# Varying an antibody Fv against a dinitrogenase iron-molybdenum cofactor biosynthesis protein

The target was a dinitrogenase iron-molybdenum cofactor biosynthesis protein from Thermoplasmata.

Target sequence: MKVCIPTASDGGLEDEISEHFGRASTFTIVDLDSGETKVIRNESVHMGGKIYPPEIMAREKVDAMICKGIGVKALFRFSELGIDVYIAEGGKVREILESFKRGDLKKADTGDTCPGHRGY

Starting Fv, numbered sequentially along each chain: VH: EVQLVESGGGLVQPGGSLRLSCAASGFSISDGSIHWVRQAPGKGLEWVASINLVLGWTSYADSVKGRFTISADTSKNTAYLQMNSLRAEDTAVYYCARISSSSSGSGKYEYYWGQGTLVTVSS VL: DIQMTQSPSSLSASVGDRVTITCRASQSISNNLAWYQQKPGKAPKLLIYSYNTLQSGVPSRFSGSRSGTDFTLTISSLQPEDFATYYCQQFWLDPYTFGQGTKVEIK

The two are predicted to dock like this:
Amino acid sequence: MKVCIPTASDGGLEDEISEHFGRASTFTIVDLDSGETKVIRNESVHMGGKIYPPEIMAREKVDAMICKGIGVKALFRFSELGIDVYIAEGGKVREILESFKRGDLKKADTGDTCPGHRGY
Amino acid sequence: EVQLVESGGGLVQPGGSLRLSCAASGFSISDGSIHWVRQAPGKGLEWVASINLVLGWTSYADSVKGRFTISADTSKNTAYLQMNSLRAEDTAVYYCARISSSSSGSGKYEYYWGQGTLVTVSS
Amino acid sequence: DIQMTQSPSSLSASVGDRVTITCRASQSISNNLAWYQQKPGKAPKLLIYSYNTLQSGVPSRFSGSRSGTDFTLTISSLQPEDFATYYCQQFWLDPYTFGQGTKVEIK
Repeated sequence: MKVCIPTASDGGLEDEISEHFGRASTFTIVDLDSGETKVIRNESVHMGGKIYPPEIMAREKVDAMICKGIGVKALFRFSELGIDVYIAEGGKVREILESFKRGDLKKADTGDTCPGHRGY
Repeated sequence: EVQLVESGGGLVQPGGSLRLSCAASGFSISDGSIHWVRQAPGKGLEWVASINLVLGWTSYADSVKGRFTISADTSKNTAYLQMNSLRAEDTAVYYCARISSSSSGSGKYEYYWGQGTLVTVSS
Repeated sequence: DIQMTQSPSSLSASVGDRVTITCRASQSISNNLAWYQQKPGKAPKLLIYSYNTLQSGVPSRFSGSRSGTDFTLTISSLQPEDFATYYCQQFWLDPYTFGQGTKVEIK
């Protein structure tokens, strides 16, 4: 199982989750079966076809993404790609992943539009 | 050649203890996770515990929490299952297995099982 | 805990039959399902991981599919060596639960 966390700096298990999913400096992808960790920079894609974060994660075969907050449009796109989205309150990647495996994180739901979540 | 060899099974009285060993060769246990899976006679498979040596995690089935402890000695390339307060329902063949991708192998599942060791809990 | 409900518990089939076995998760597990084959007195053998990826050396008559939380193992043309018990297992959340198994018997 592969889980992606948008990370604030250089990525990895000791980095912090980014405040903003779409503006993260890096994406940290962890295979929870092996512990293998991959870090991808959030860089511009080639001009022939823009690749946005959900598409990047789908190419990497990510099963779940964990973020602090997400807009309804992005959440819908993840759902179309078969990537579940979970909400964390903050902290280091390592701690967030431990909470995830225990089932302690709430799944974001495309049917729930909260005015205070992302302000939309 | 990749091998996992379980040992330490046997007959024990209820309330007793046993320590199972899972000796690995042909790969390093430190690169991923080791699982214990049991099968009671004539019954299905039940996951018991796992240790992920890269992430430093251990996990247990509810039926064994507080009684069983999974551990590893990377210098001996061996995982262990300490079983305390044994009950009749713990009677099973215990398999150790490597059931995940390794940190050294991208996109591949490493899939190795031992032949199992029998634990019988009976008065 | 995630319950894995496997059906049928047993079936009888002839060589050459198409066989399907289903496994239902009690909640979303994404693609994190494996299928195993076990013959008497032997350790389980992995057939399929990530719900539809064949393990190396597994014949192409085995395939996996998914619809929501319902997972299916298909054997397109049953062979004599395929008579065994089959298990699913989820790897989404602890504990990593198995289905109760399906025994495939010769008719």

All structures and outcomes here were computed predictions, not laboratory measurements.

## Variant 1

Heavy-chain p.Ser33Arg/p.Val54His replaced a serine hydrogen-bonded to the backbone of target Asp33 and a valine resting against target Ser34 and Gly35. The result was a predicted loss, so the starting design remained the running best. No reliable binding arrangement emerged, perhaps because the larger side chains crowded this target loop.

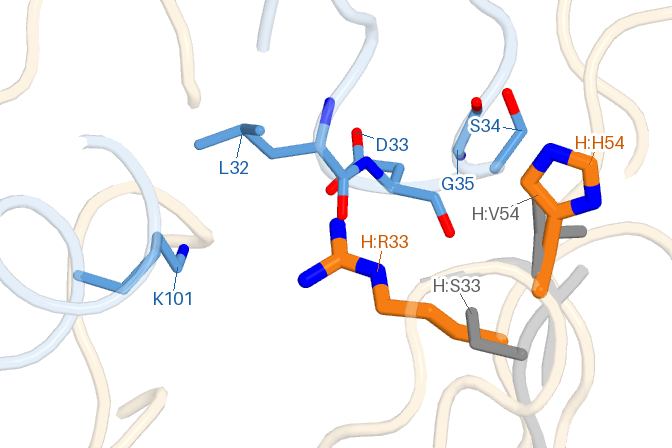
Heavy-chain p.Ser33Arg/p.Val54His is overlaid on the earlier pose near target Asp33 to Gly35, with old side chains gray, new ones orange and target residues blue. Throughout, dashed lines are the polar contacts of just the one model drawn; the text goes by what most predictions agree on, which may be fewer bonds.

## Variant 2

Heavy-chain p.Trp57Thr/p.Ser103Asn accompanied light-chain p.Asn32Val. Trp57 had lain against target Leu32, Leu97, Glu98 and Lys101, and Asn32 against target Met1; Ser103 lacked a steady partner. The combination was computed to be unfavorable. The Fv could not be placed with confidence, possibly for want of the broad tryptophan ring.

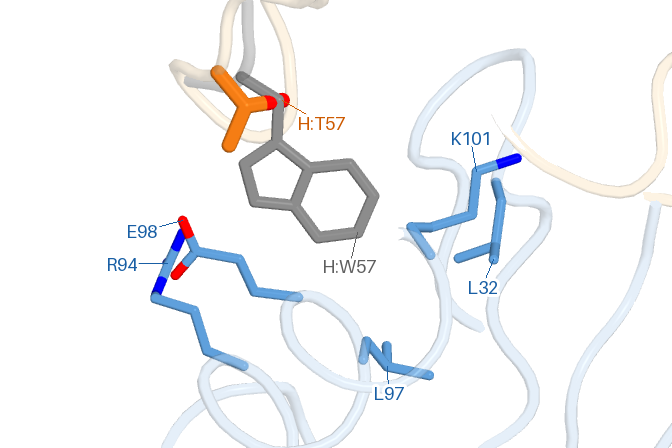
Heavy-chain p.Trp57Thr is overlaid on the earlier pose near target Leu32, Leu97, Glu98 and Lys101.

## Variant 3

Light-chain p.Phe91Arg changed a CDR-L3 residue that only grazed target Met1, Asp33 and Lys101. It gave a large predicted gain and became the running best. Arg91 formed a salt bridge with target Asp33, while heavy-chain Tyr109 gained packing and a hydrogen bond with target Asp31. A positive charge probably suited this acidic patch better than an underused nonpolar ring.

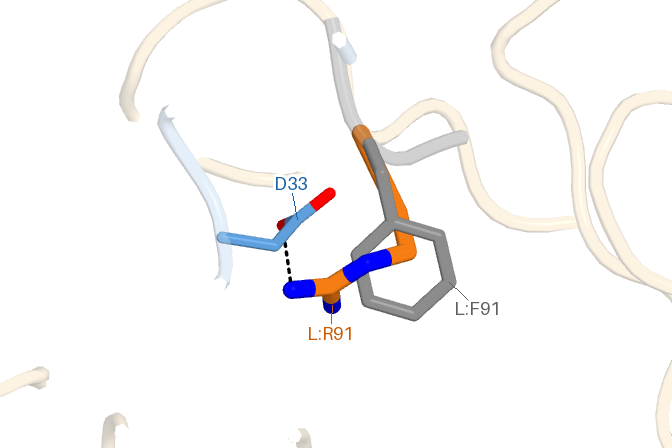
Light-chain p.Phe91Arg is shown with target Asp33.

## Variant 4

Light-chain p.Trp92Leu removed the neighboring ring, which covered target Met1, Asp63, Tyr86 and Phe100. The change was predicted to be strongly deleterious. Leucine kept only Met1, although heavy-chain Ile99 now met target Asp33. The smaller side chain apparently could not span the same surface.

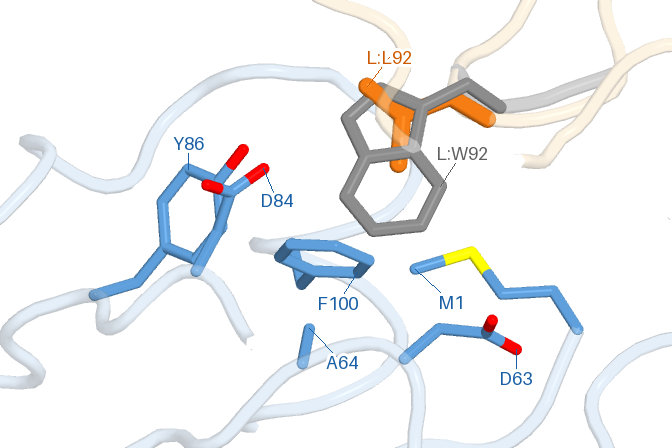
Light-chain p.Trp92Leu is shown among target Met1, Asp63, Tyr86 and Phe100.

## Variant 5

Heavy-chain p.Asp31Gly altered a CDR-H1 residue that brushed target Ser34. A predicted loss followed. Glycine made the same faint contact, so the contacts did not explain the result.

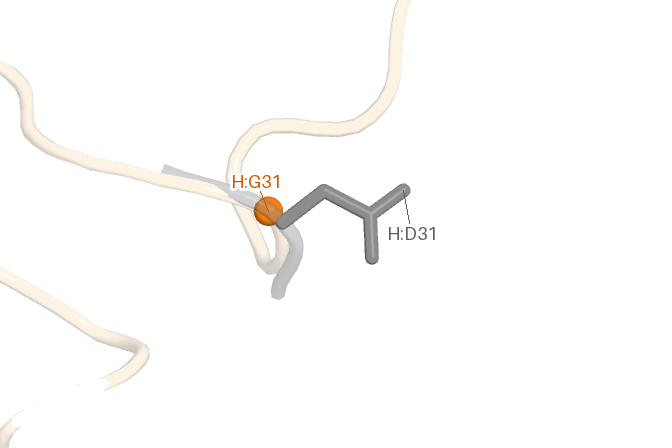
Heavy-chain p.Asp31Gly is shown with no target residue close enough to draw.

## Variant 6

Heavy-chain p.Val54Tyr came with light-chain p.Asn32Tyr. The valine had sat against target Gly35, and the asparagine had skimmed target Met1 and Asp63. The pair was computed to be highly unfavorable. The Fv docked differently, with Tyr54 against target Tyr52, Lys73, Ala74 and Arg77, and Tyr32 at target Glu43 and His46. The original site may have lacked room for the rings.

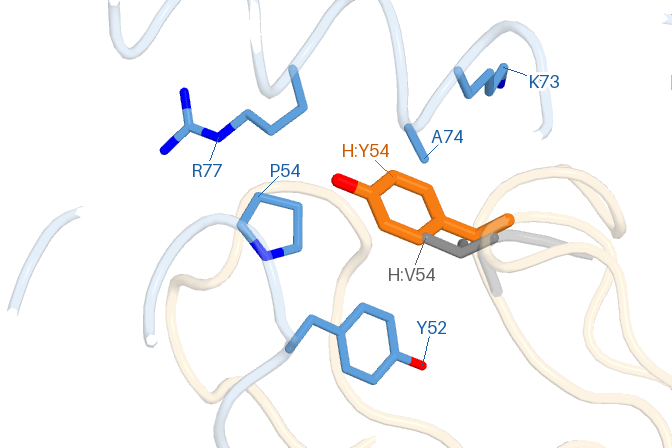
Heavy-chain p.Val54Tyr is shown near target Tyr52, Lys73 and Arg77, with the old binder overlaid on the new pose.

## Variant 7

Heavy-chain p.Asp31Thr/p.Asn52Trp/p.Tyr109Ile changed two residues that lightly touched the target loop around Ser34, and a tyrosine hydrogen-bonded to target Asp31 and the Met1 backbone. The set was predicted to be probably deleterious. In a different pose, Trp52 lay against target Leu32, Leu97, Glu98 and Lys101, and Ile109 against target Gly103. Added bulk or lost hydrogen bonds could have caused the move.

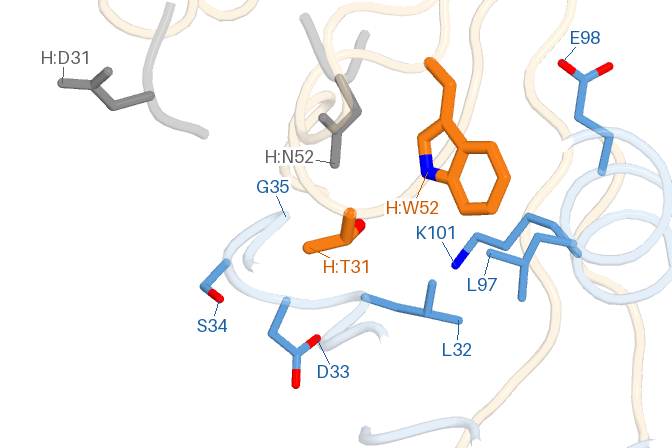
Heavy-chain p.Asp31Thr/p.Asn52Trp is shown with target Leu32, Ser34, Leu97 and Lys101.

## Variant 8

Heavy-chain p.Tyr109Met and light-chain p.Tyr96Asp removed two hydrogen-bonding tyrosines, the first engaging target Met1 and Asp31, the second target Lys101. The predicted loss was large. No dependable pose was found, plausibly in part because methionine lacked the bonding hydroxyl.

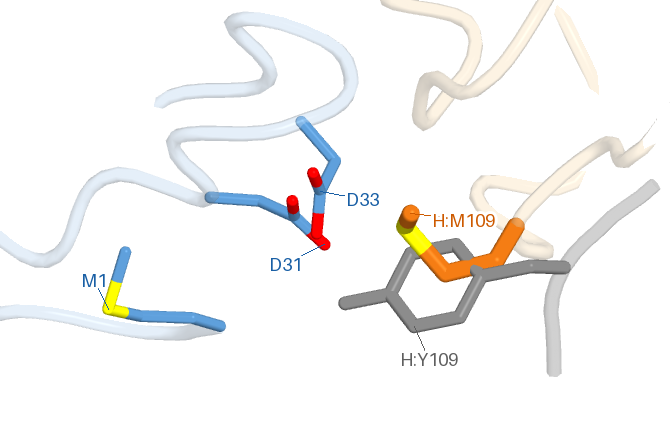
Heavy-chain p.Tyr109Met is overlaid on the earlier pose near target Met1, Asp31 and Asp33.

## Variant 9

Light-chain p.Arg91Ile/p.Leu93Val replaced the arginine paired with target Asp33 and a leucine contacting target Lys101 and Gly103. This was computed to be unfavorable. Ile91 still touched Asp33, Val93 only grazed target Met1, and heavy-chain Tyr109 let go of target Asp31. Losing the salt bridge likely contributed.

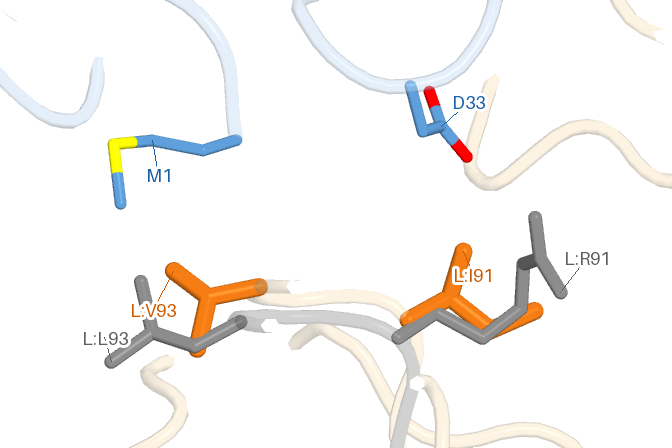
Light-chain p.Arg91Ile/p.Leu93Val is shown near target Met1 and Asp33, with the old binder overlaid on the new pose.

## Variant 10

Heavy-chain p.Asn52Lys/p.Leu55Asn was combined with light-chain p.Leu93Pro. Asn52 had skimmed target Leu32 to Gly35, Leu55 had nestled against target Leu13, Leu32 and Gly35, and Leu93 had met target Lys101 and Gly103. A large predicted loss resulted, with no convincing pose. A polar residue in a hydrophobic patch was one possible cause, and a backbone constrained by proline another.

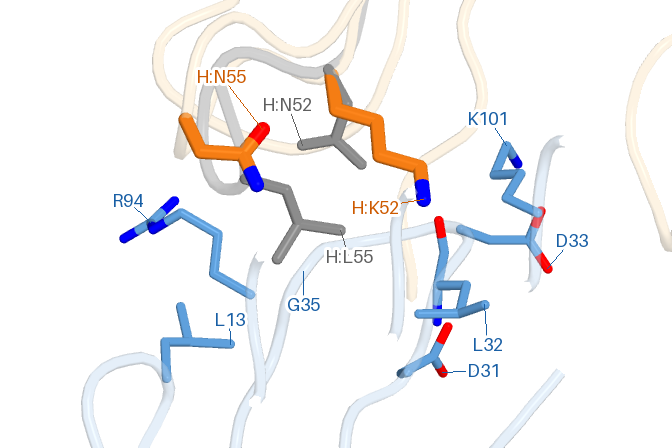
Heavy-chain p.Asn52Lys/p.Leu55Asn is overlaid on the earlier pose near target Leu13, Leu32 and Gly35.

## Variant 11

Heavy-chain p.Leu55Val/p.Ser102Phe and light-chain p.Leu93Asp replaced the same two packing leucines, plus a serine that brushed target Glu36. They were predicted to be strongly deleterious. Placement was again uncertain, suggesting that one or both leucines mattered, although neither was changed alone.

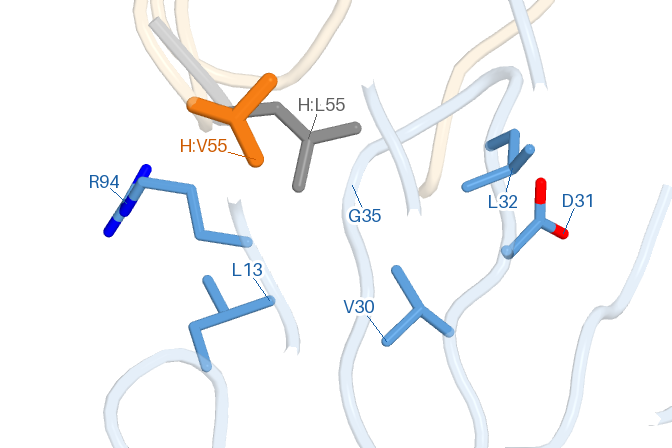
Heavy-chain p.Leu55Val is overlaid on the earlier pose near target Leu13, Val30 and Leu32.

## Variant 12

Heavy-chain p.Gly105Pro and light-chain p.Ser30Leu altered residues in faint contact with target Glu36 and Asp63, respectively. The pair was computed to be highly unfavorable. Pro105 had no steady partner, and Leu30 pressed against target Asp63 and Asp84. Leucine may have covered these carboxylates without satisfying them, or proline may have distorted CDR-H3.

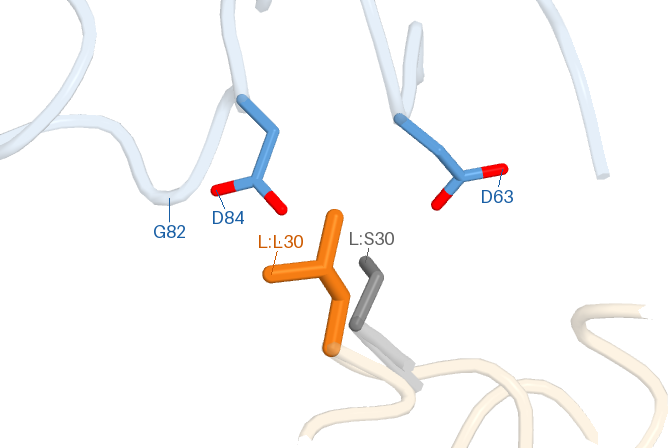
Light-chain p.Ser30Leu is shown with target Asp63, Gly82 and Asp84.

## Variant 13

Heavy-chain p.Asn52Leu/p.Val54Ala came with light-chain p.Ser30Asn. Asn52 had only skimmed target Leu32 to Gly35, Val54 had rested on target Gly35, and Ser30 had grazed target Asp63. The set was predicted to be beneficial and was carried into the running best.

Leu52 now packed along that target loop, Ala54 kept the Gly35 contact, and heavy-chain Gly32 and Ser33 gained backbone hydrogen bonds with target Ser34 and Asp33. Asn30 hydrogen-bonded to target Asp84 and the backbones of target Asp63 and Gly82. Closer packing and better polar pairing could both have helped, but their shares could not be separated.

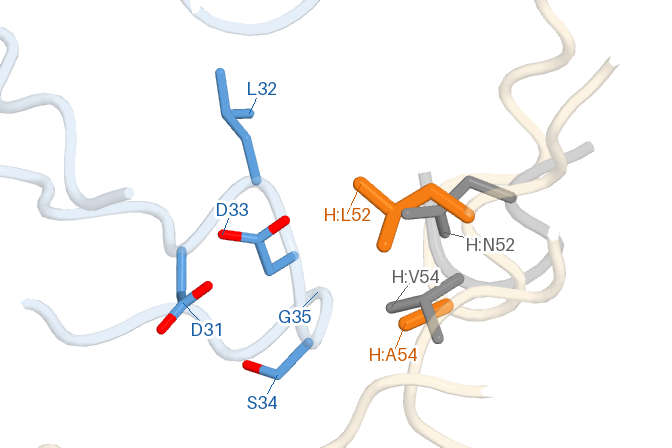
Heavy-chain p.Asn52Leu/p.Val54Ala is shown along target Asp31 to Gly35.

## Variant 14

Heavy-chain p.Ile29Val and light-chain p.Tyr96Ser changed an isoleucine without steady target contact and a tyrosine hydrogen-bonded to target Lys101. A predicted gain made this variant the running best. Neither new residue held the target, but the backbones of light-chain Arg91 and Trp92 now bonded to Lys101, and heavy-chain Leu55 reached target Val30. The effect was probably indirect, perhaps through room for the lysine to settle against CDR-L3.

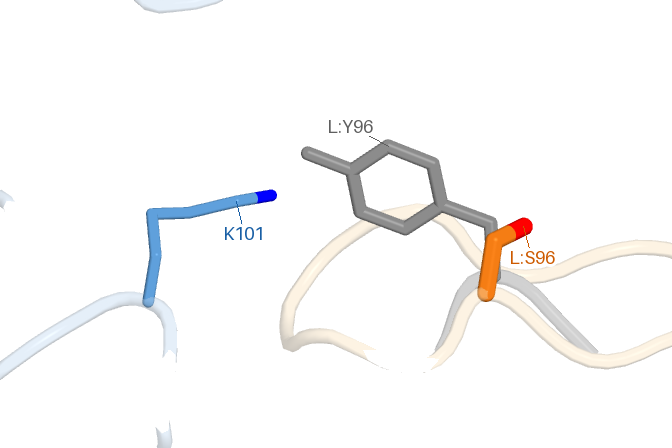
Light-chain p.Tyr96Ser is shown with target Lys101.

## Variant 15

Light-chain p.Asn30Tyr replaced the asparagine bonded to target Asp63, Gly82 and Asp84. It was predicted to be strongly deleterious. Tyrosine lay against Asp63 and Gly82 but bonded only to Gly82, and light-chain Ser28 also lost its bond to Asp84. A compact amide seemed to fit this polar site better than a bulky ring.

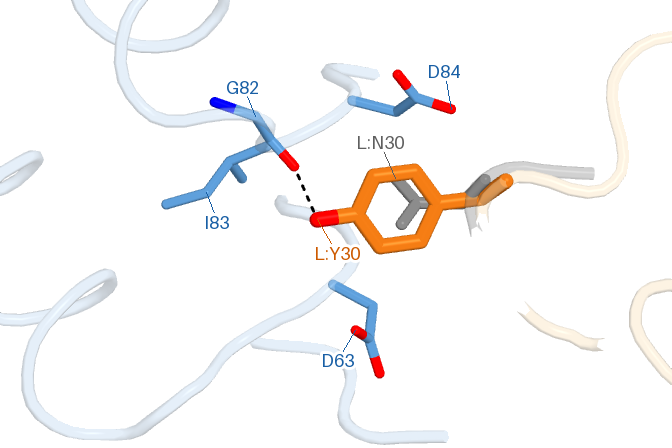
Light-chain p.Asn30Tyr is shown with target Asp63, Gly82 and Asp84.

## Variant 16

Heavy-chain p.Trp57Asn/p.Tyr109Phe removed the ring covering target Leu32, Leu97, Glu98 and Lys101, and the hydroxyl engaging target Met1 and Asp31. The predicted loss was large. The pose shifted and neither replacement kept steady contact, suggesting that one or both original residues had served as anchors.

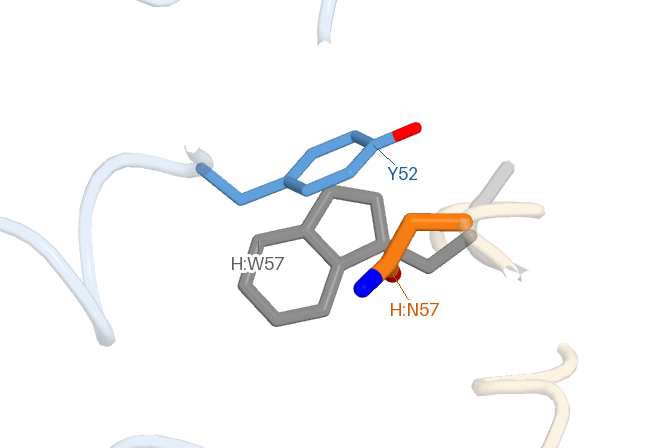
Heavy-chain p.Trp57Asn is shown near target Tyr52, with the old binder overlaid on the new pose.

## Variant 17

Heavy-chain p.Tyr109Ser accompanied light-chain p.Trp92Leu. The tyrosine had contacted target Met1, Asp31 and Asp33, and the tryptophan had spanned target Met1, Asp63, Ala64, Tyr86 and Phe100. The pair was computed to be highly unfavorable. Ser109 found no steady partner, and Leu92 packed against only Met1 and Phe100. Both side chains were probably too small.

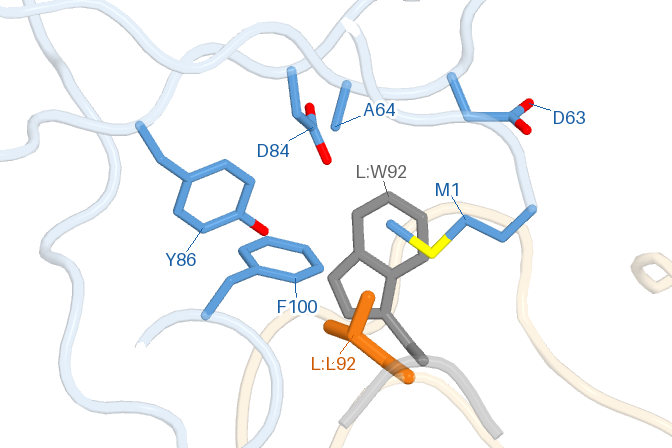
Light-chain p.Trp92Leu is shown among target Met1, Asp63, Tyr86 and Phe100.

## What the predictions favored

Variant 14 was the overall best, a large predicted gain over the start. It carried heavy-chain p.Ile29Val/p.Asn52Leu/p.Val54Ala and light-chain p.Ser30Asn/p.Phe91Arg/p.Tyr96Ser.

Final Fv: VH: EVQLVESGGGLVQPGGSLRLSCAASGFSVSDGSIHWVRQAPGKGLEWVASILLALGWTSYADSVKGRFTISADTSKNTAYLQMNSLRAEDTAVYYCARISSSSSGSGKYEYYWGQGTLVTVSS VL: DIQMTQSPSSLSASVGDRVTITCRASQSINNNLAWYQQKPGKAPKLLIYSYNTLQSGVPSRFSGSRSGTDFTLTISSLQPEDFATYYCQQRWLDPSTFGQGTKVEIK

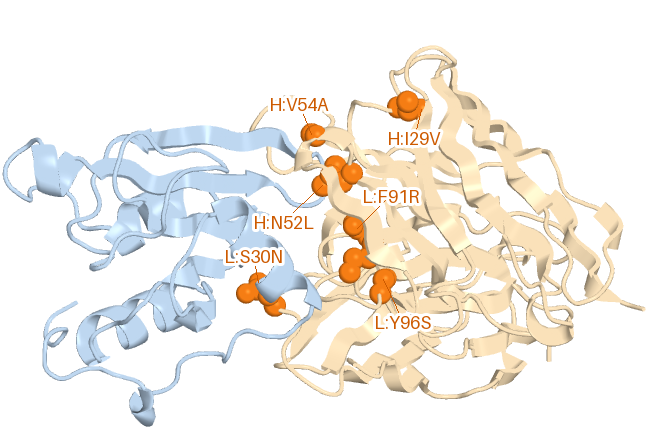
The final complex is shown with the target pale blue, the binder pale orange and the changed side chains as orange spheres.

On the light chain, where single changes gave the clearest evidence, the predictions favored a positive arginine at 91 facing target Asp33, a broad tryptophan at 92 over target Met1, Tyr86 and Phe100, and a compact hydrogen-bonding residue at 30 beside target Asp63 and Asp84.

On the heavy chain, combined changes pointed to tryptophan at 57 against the target helix bearing Leu97 and Lys101, tyrosine at 109 bonding to target Asp31, hydrophobic leucines at 52 and 55, and a small residue at 54 against target Gly35.

The predictions disfavored variants that shrank either tryptophan, removed the salt bridge or the heavy-chain Tyr109 hydroxyl, replaced light-chain Leu93, or put bulky side chains at heavy-chain 54 or light-chain 30.